# Fitting a helical minibinder to a DUF3775 protein

How does a small protein cover a greasy surface with charged groups all around it? That is the problem posed by this site on a DUF3775 domain-containing protein from Thioalkalivibrio. Its nonpolar side chains call for a partner of matching shape, while its acidic and basic groups need water or a polar neighbor. The structures and effects described here come from a computational model, so they are plausible predictions that no experiment has verified.

Target: MTLPLGIEDDTLARLIQAAREFHAKEEVVFPDSSPDTSDDDWAMQVLADHAGDLTLRELEDTLSGLGPEYQAELQALSAVGRGDYAVEEWEGALEDARDDWSPDTAHRLIANPMIADEWEAGLEQMQAADR

Starting binder, 67 residues: SEELTEEEKEKRKAKKRALMRIIVDYPDLSIEEFKEIAKVVGDEEVQEYAIRKYIIYKALLAFLKSQ

Folding the sequences together gives this model.
């Protein structure tokens, strides 16, 4: 059975798991008790206290290594998984993702707190339609 | 102990997802603007959850841009 994804099955599975582990963290540290302080210093303090920097690095390294075409595939898969496209609309979802692609696409995928759920749901829909 | 029905649990989950979509779709919202939206959409638990996710999201974007 071959899905219409260029991304290897093992790579997608690792991305889903890493994203799920990273976004499952619940603790947020407010070093100065004010989330409205300066953007960069405040953000770095929040992230420096997270236990998941190895998982974040894995996500970033994997997505960076895939390149724009596969990042667009991952964007389209998430759009199917969130319900913006039916699985039968895959080619349209992929075309839209290619048109929307920018150097920030990988970062937006990583930062999306629902991304693991969306990728998994999209994959399940694609697999069900292929049967 | 919680006394929520399955329907109430599903509504709460749907509200959390809706707020997550707003975070992603409107990345320029300030924390104060997002808090006002969260008050309209959900109860205190939903609001606390959503605000935590907003904070992580903004921190991630700032950190990743600095790389």
């Amino acid at each position: 059975m071959t899905l219409p994804l260029g991304i290897e099955d093992d790579t997608l599975a690792r991305l889903i798991q890493a994203a799920r582990e990273f976004h499952a963290k619940e603790e947020v540290v407010f070093p100065d008790s004010s989330p409205d302080t300066s953007d960069d210093d405040w953000a770095m303090q929040v992230l420096a206290d997270h236990a998941g920097d190895l998982t974040l690095r894995e996500l970033e390294d994997t997505l960076s290594g895939l390149g724009p075409e596969y990042q667009a595939e991952l964007q389209a898969l998430s759009a199917v998984g969130r319900g913006d496209y039916a699985v039968e609309e895959w080619e349209g979802a992929l075309e839209d993702a290619r048109d929307d692609w920018s150097p920030d696409t990988a970062h937006r995928l990583i930062a999306n707190p629902m991304i693991a759920d969306e990728w998994e749901a999209g994959l399940e829909q694609m697999q069900a339609a292929d049967r | 102990s919680e006394e929520l029905t399955e329907e109430e649990k599903e509504k709460r989950k749907a509200k959390k997802r809706a707020l997550m979509r707003i975070i992603v779709d409107y990345p320029d919202l300030s924390i104060e603007e997002f808090k006002e939206i969260a008050k309209v959409v959900g109860d205190e638990e939903v609001q606390e959850y959503a605000i935590r996710k907003y904070i992580i999201y903004k921190a991630l974007l700032a950190f990743l841009k600095s790389q």

The binder's third helix supplies most of the interface. Its I55, A59, L60 and F63 lie across a patch that includes the target's F22, F30, W42, V46, L47 and L56. From the first helix, R21 forms a salt bridge with target D84, and from the second, I31 meets target P35. Each mutant is built from and compared with the reference, the best design so far, which at first is the starting binder.

## E32K and F63R

Together, E32K and F63R are predicted to diminish binding sharply. Binder E32 has no steady partner, but F63 rests on the target's M44, L47 and L56. The mutant cannot be placed reliably, so its contacts are unknown. One likely cost is a charged arginine among those nonpolar side chains.

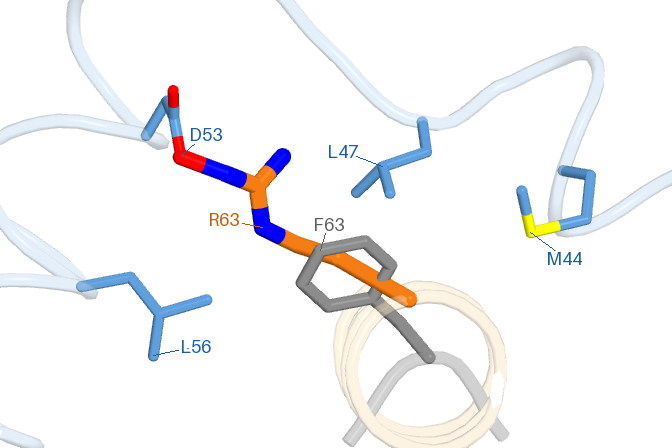
F63R beside target M44, L47, D53 and L56, with the old side chain in gray, the new one in orange and the target's residues in blue. Throughout, dashed lines are the polar contacts of just the one model drawn; some don't hold up in repeat predictions, and the text doesn't count them.

## R21K, I55M and L64V

R21K, I55M and L64V bring a large drop in predicted binding. In the reference, R21 pairs with target D84, I55 fits against target F30, W42 and V46, and L64 meets target E60, H107 and I110. No dependable complex emerges for the mutant. Each change preserves chemical class, which suggests that shape and reach matter somewhere among these positions.

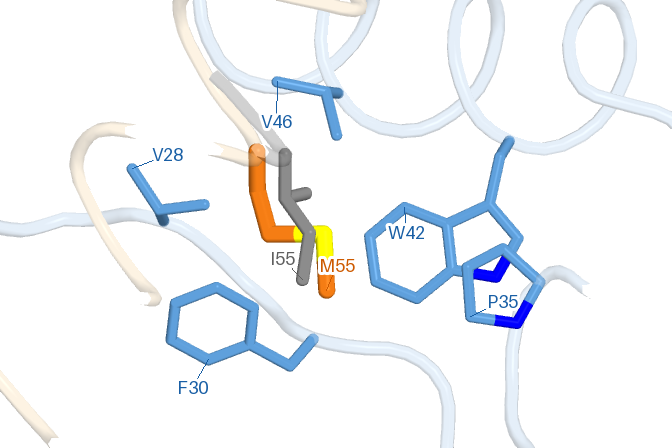
I55M among target V28, F30, P35, W42 and V46.

## Y57W, L60F and F63Y

The combination of Y57W, L60F and F63Y is expected to diminish binding greatly. All three enlarge side chains on the third helix, where L60 already sits among the target's F22, L47, L56 and A111. Crowding is plausible, but the mutant's placement is too uncertain to show it.

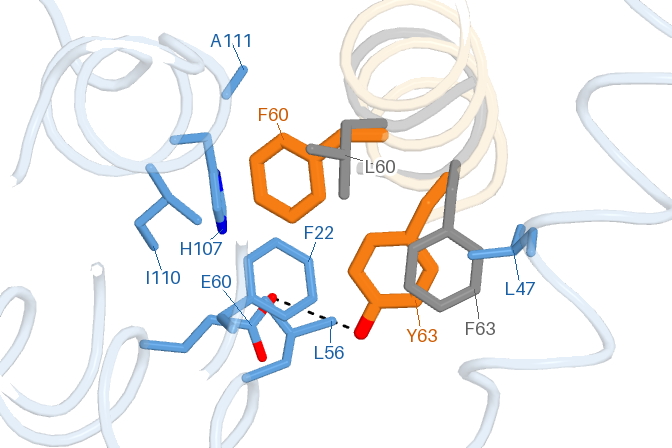
L60F and F63Y with target F22, L47, L56, E60 and A111.

## L60R and L64S

With L60R and L64S, predicted binding diminishes. The binder shifts, and R60 keeps the leucine's neighbors while adding a salt bridge to target E26 and a backbone hydrogen bond with target H107. The small S64 still touches H107 but loses target E60 and I110. Other contacts form, while binder I55, A59 and L61 each give up some packing. The new polar interactions apparently do not repay the lost nonpolar fit.

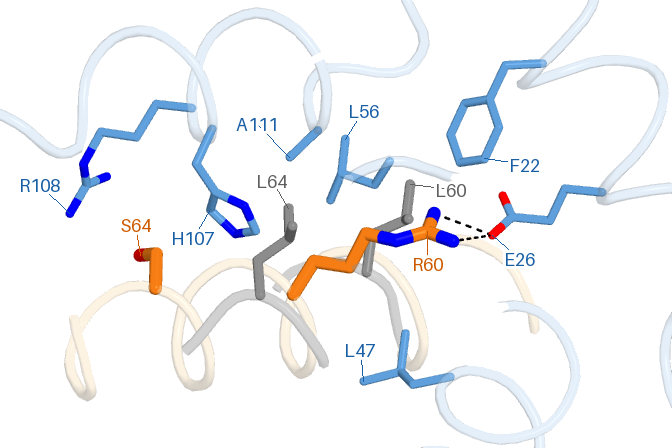
L60R and L64S near target F22, E26, L47, L56 and H107.

## I56P and L61K

I56P plus L61K is predicted to diminish binding severely. Binder I56 normally leans on target V28, and L61 on target H107 and A111. The model finds no convincing arrangement for the mutant. Proline lacks the backbone hydrogen that a helix needs, and lysine brings charge to a packed position, so either could be responsible.

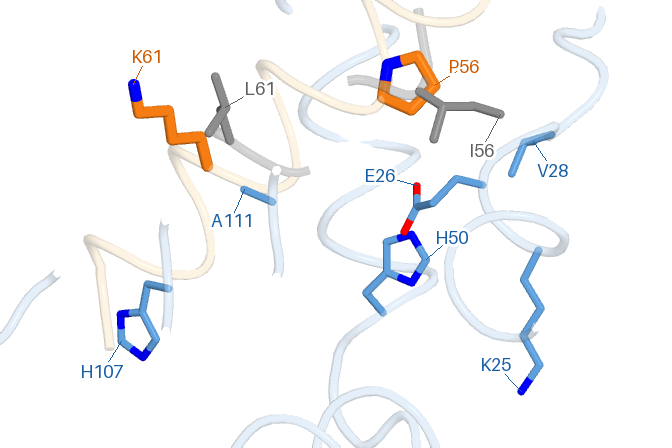
I56P and L61K alongside target E26, V28, H107 and A111.

## V24F, F63M and K65Y

For V24F, F63M and K65Y, the prediction is much weaker binding. The reference has V24 against target N112, F63 on the nonpolar patch and K65 just grazing target H107. Losing the ring at 63 or adding bulk at the other positions might spoil the fit, though there is no trustworthy structure to check.

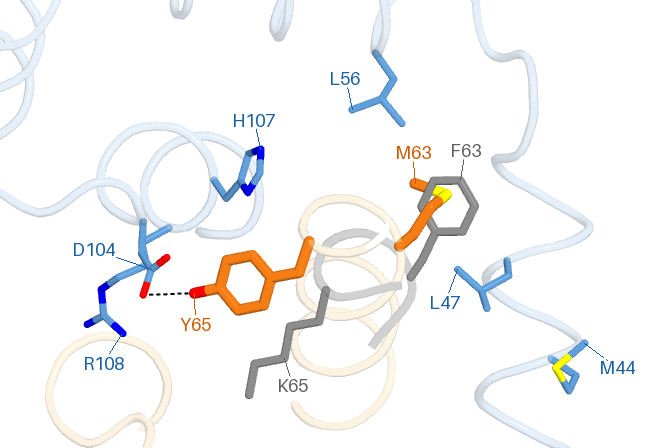
F63M and K65Y with target M44, L47, L56, D104 and H107.

## R21A, E32F and A62V

The mutant carrying R21A, E32F and A62V is predicted to bind less well. Alanine at 21 removes a positive charge from beside the target's R82, but also gives up packing on that residue and the salt bridge to target D84. Binder F32 finds no steady partner, while V62 gains contact with target M44. The arginine's interactions may be worth more than these gains.

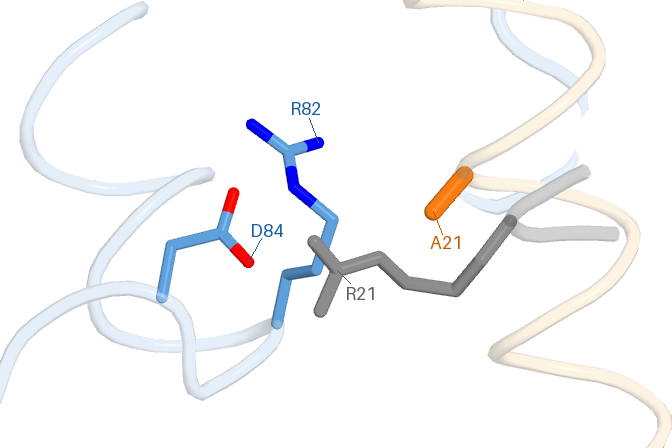
R21A next to target R82 and D84.

## K53T, L60V and L61R

Computed binding falls steeply with K53T, L60V and L61R. In the reference, K53 hydrogen-bonds to the backbone of target H23, and both leucines touch target A111. Where the mutant sits is unclear. Threonine and valine may be too short to keep the old contacts, and arginine at 61 could be repelled by the target's R108.

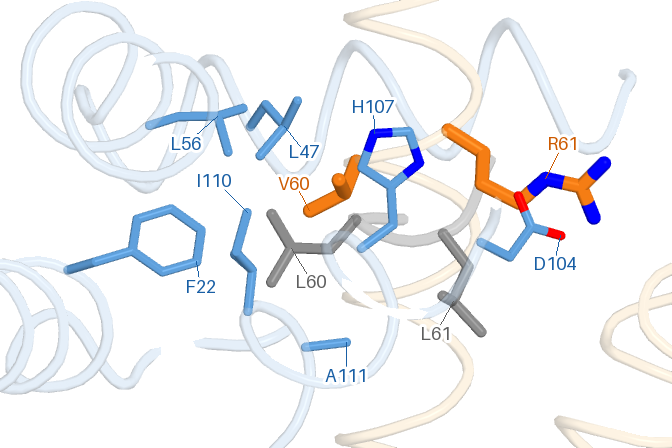
L60V and L61R amid target F22, L47, L56, H107 and A111.

## L60Y and A62T

Pairing L60Y with A62T is predicted to diminish binding by a wide margin. Binder A62 only brushes target D40 and A43, whereas L60 is surrounded by nonpolar groups that may not accommodate a larger ring with a hydroxyl. This remains an inference, since the mutant has no well-defined position on the target.

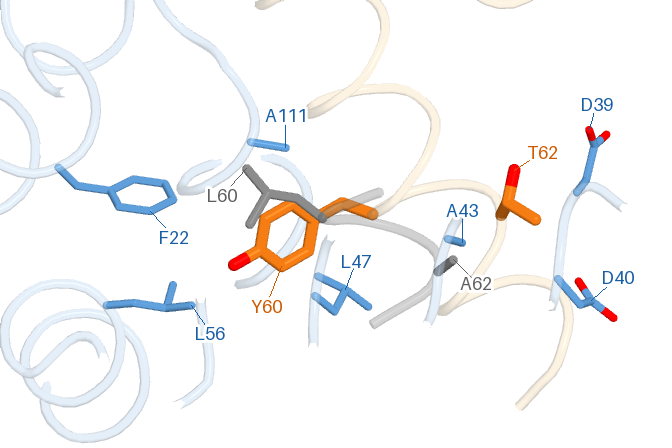
L60Y and A62T with target F22, D40, A43, L47 and L56.

## R21K, I56V and K65E

R21K, I56V and K65E are predicted to diminish binding. Binder K21 retains the salt bridge to target D84 but stops packing against target R82, and V56 still reaches target V28. The new E65 puts a negative charge near the target's D104, while L64 loses touch with target E60. Repulsion and thinner packing could both contribute.

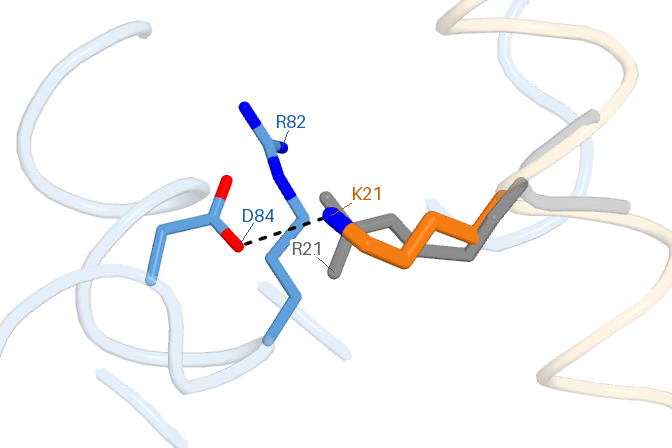
R21K beside target R82 and D84.

## A62R and Q67N

A62R and Q67N leave predicted binding about where it was. Binder R62 hydrogen-bonds to the backbone of target T37, and K58 gains contact with target W42. Meanwhile, L64 and the terminal residue 67 let go of target E60, which Q67 had only skimmed. The gains and losses seem to cancel, and the starting binder remains the reference.

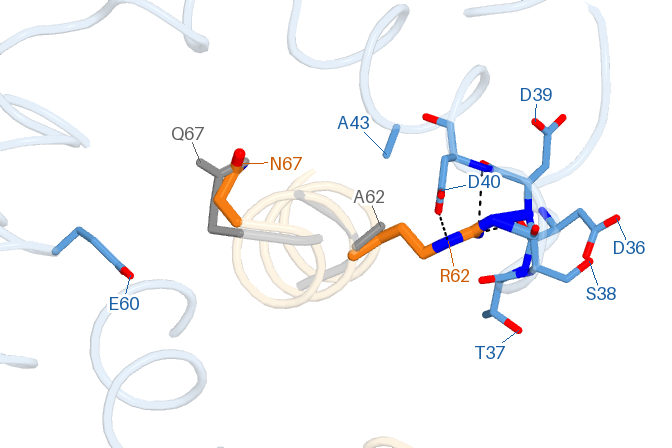
A62R and Q67N near target T37, D40, A43 and E60.

## R17F, V24S and L60H

Introducing R17F, V24S and L60H is expected to diminish binding drastically. The original R17 and V24 lie against target M114 and N112, respectively, and L60 occupies the nonpolar pocket around target F22 and L47. A polar histidine probably suits that pocket poorly, but the model offers no firm complex and the changes cannot be separated.

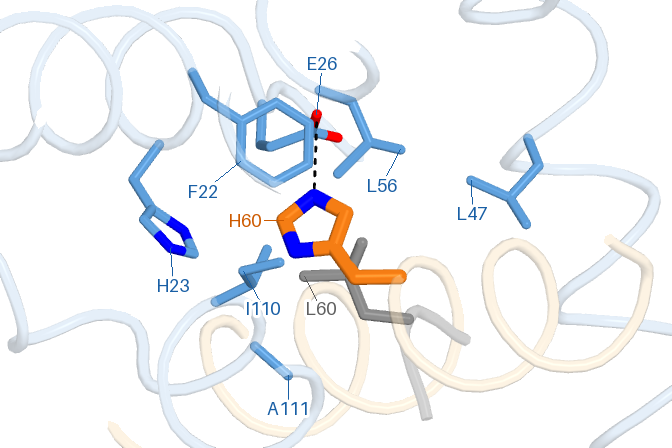
L60H among target F22, H23, L47, L56 and A111.

## Y57F, F63Y and K65R

Together, Y57F, F63Y and K65R are predicted to boost binding. Binder F57 keeps its contact with target A111 without the hydroxyl. Y63 stays on target L47, though here it no longer meets target M44 or L56. Where K65 hardly reached the target, R65 forms a salt bridge with its D104 and lies against its H107. Binder L64 also gains a backbone hydrogen bond with that histidine.

The salt bridge is an appealing explanation, consistent with the decline of the mutant containing K65E, but no change is tested alone. F63Y is evidently tolerated in this setting, which points toward Y57W or L60F as the trouble in its earlier appearance. All three changes carry forward into the new reference.

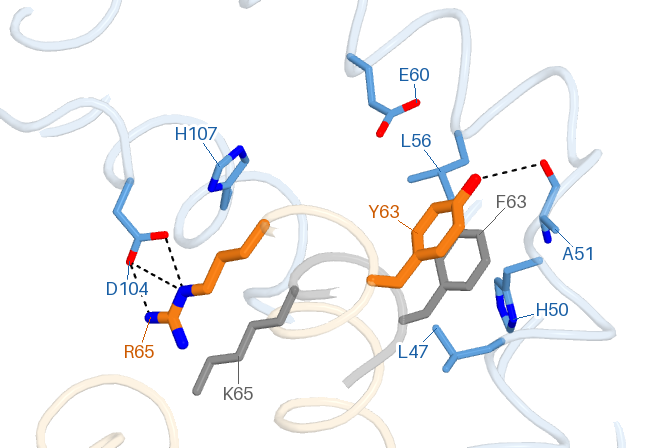
F63Y and K65R with target L47, L56, D104 and H107.

## V40K and I56Y

Adding V40K and I56Y makes little difference to predicted binding. Binder position 40 has no steady target contact before or after. In this reference I56 only grazes target V46, whereas Y56 spreads across target E26, F30, W42, A43, V46 and L47. Binder D25 also gains a salt bridge to target R82, while M20 loses target P113. The contacts do not explain why so much new packing brings no benefit, and neither change is kept.

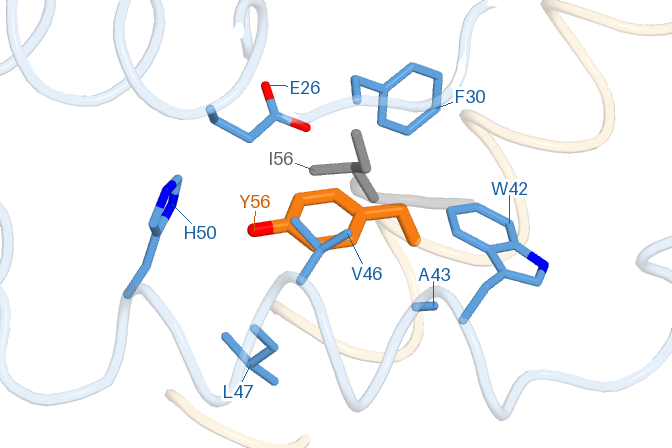
I56Y amid target E26, F30, W42, A43, V46 and L47.

## K16I, I56Y and F57Y

K16I, I56Y and the reversal F57Y are predicted to diminish binding. Binder residue 16 stays out of the interface, Y56 touches target E26, V46 and L47, and Y57 still meets target A111. Binder I51 and R52 even gain contact with target P35. The restored hydroxyl or an exposed isoleucine might be costly, but the contacts show no clear cause.

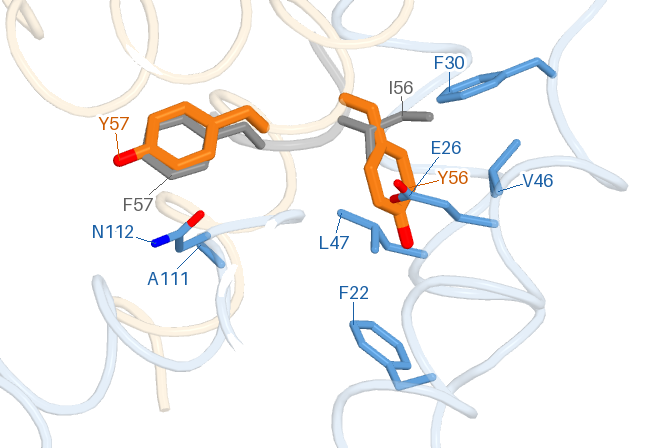
I56Y and F57Y alongside target E26, V46, L47 and A111.

## I31F and Y54A

The pair I31F and Y54A is predicted to boost binding. In the reference, I31 makes only glancing contact with target D39. F31 instead rests on target P35 and makes a backbone hydrogen bond with target D36. Aromatic rings often pack well against proline, which may help here.

Binder position 54 has no steady target contact in either form, yet nearby I55 gains target V28, and K58 and A59 gain target W42, although R65 slips off target H107. Removing the tyrosine may let the helix settle differently, so the credit cannot go to F31 alone. Both changes join the reference.

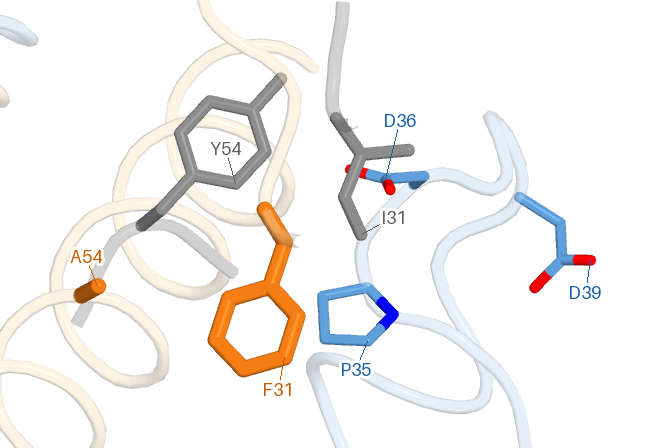
I31F and Y54A with target P35, D36 and D39.

## V40K, V46A and I56Y

With V40K, V46A and I56Y in the binder, predicted binding diminishes sharply. Binder positions 40 and 46 have no steady partners before or after. Y56 keeps the isoleucine's contact with target V28, adds target E26 and L47, and hydrogen-bonds to target H23, while K53 gains a salt bridge to target E26.

However, F31 loses its hold on target P35 and D36, and R21 leaves target M114. Since V40K with I56Y was neutral earlier, either V46A or a mismatch with the newly adopted changes is a reasonable suspect. The reference stands.

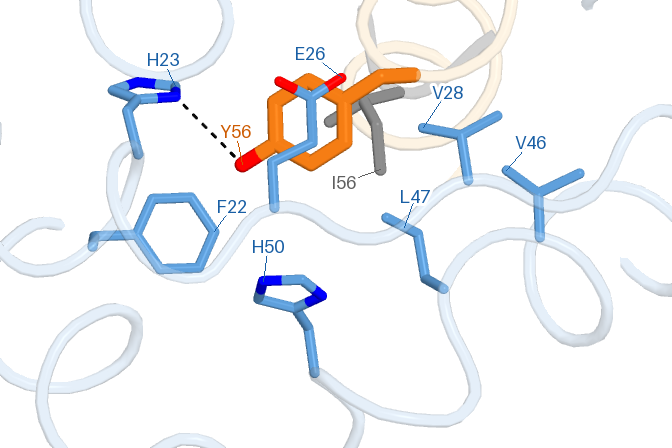
I56Y near target H23, E26, V28 and L47.

## What this target wants from a binder

The best design carries I31F, Y54A, Y57F, F63Y and K65R. Its interface is modelled with confidence, and it is predicted to bind far better than the starting binder.

Final binder: SEELTEEEKEKRKAKKRALMRIIVDYPDLSFEEFKEIAKVVGDEEVQEYAIRKAIIFKALLAYLRSQ

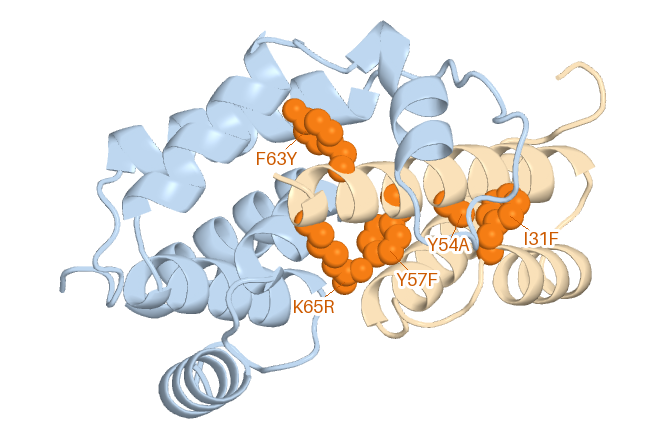
The whole final complex, with the target in pale blue, the binder in pale orange and the side chains that differ from the start as orange spheres.

The predictions favor a closely fitted nonpolar face on the binder's third helix, built from I55, A59, L60, L61 and L64. Leucine looks especially well suited to position 60: every mutant that replaces it, whether with a smaller, aromatic or charged residue, fares worse, though always alongside other changes. The favored designs have phenylalanine at 57 and keep an aromatic ring at 63, over target L47. Isoleucine suffices at 56, where tyrosine adds contacts without improving any mutant that carries it.

Around that face, the predictions favor arginines at binder positions 21 and 65, opposite the target's D84 and D104, and phenylalanine at 31 against target P35, accompanied by alanine at 54. Binder M20 and V24 cover the target's N112 to M114 stretch, while R52 and K53 offer hydrogen bonds to its backbone. The same predictions argue against charges in the nonpolar face, proline within the third helix and an acidic residue near target D104.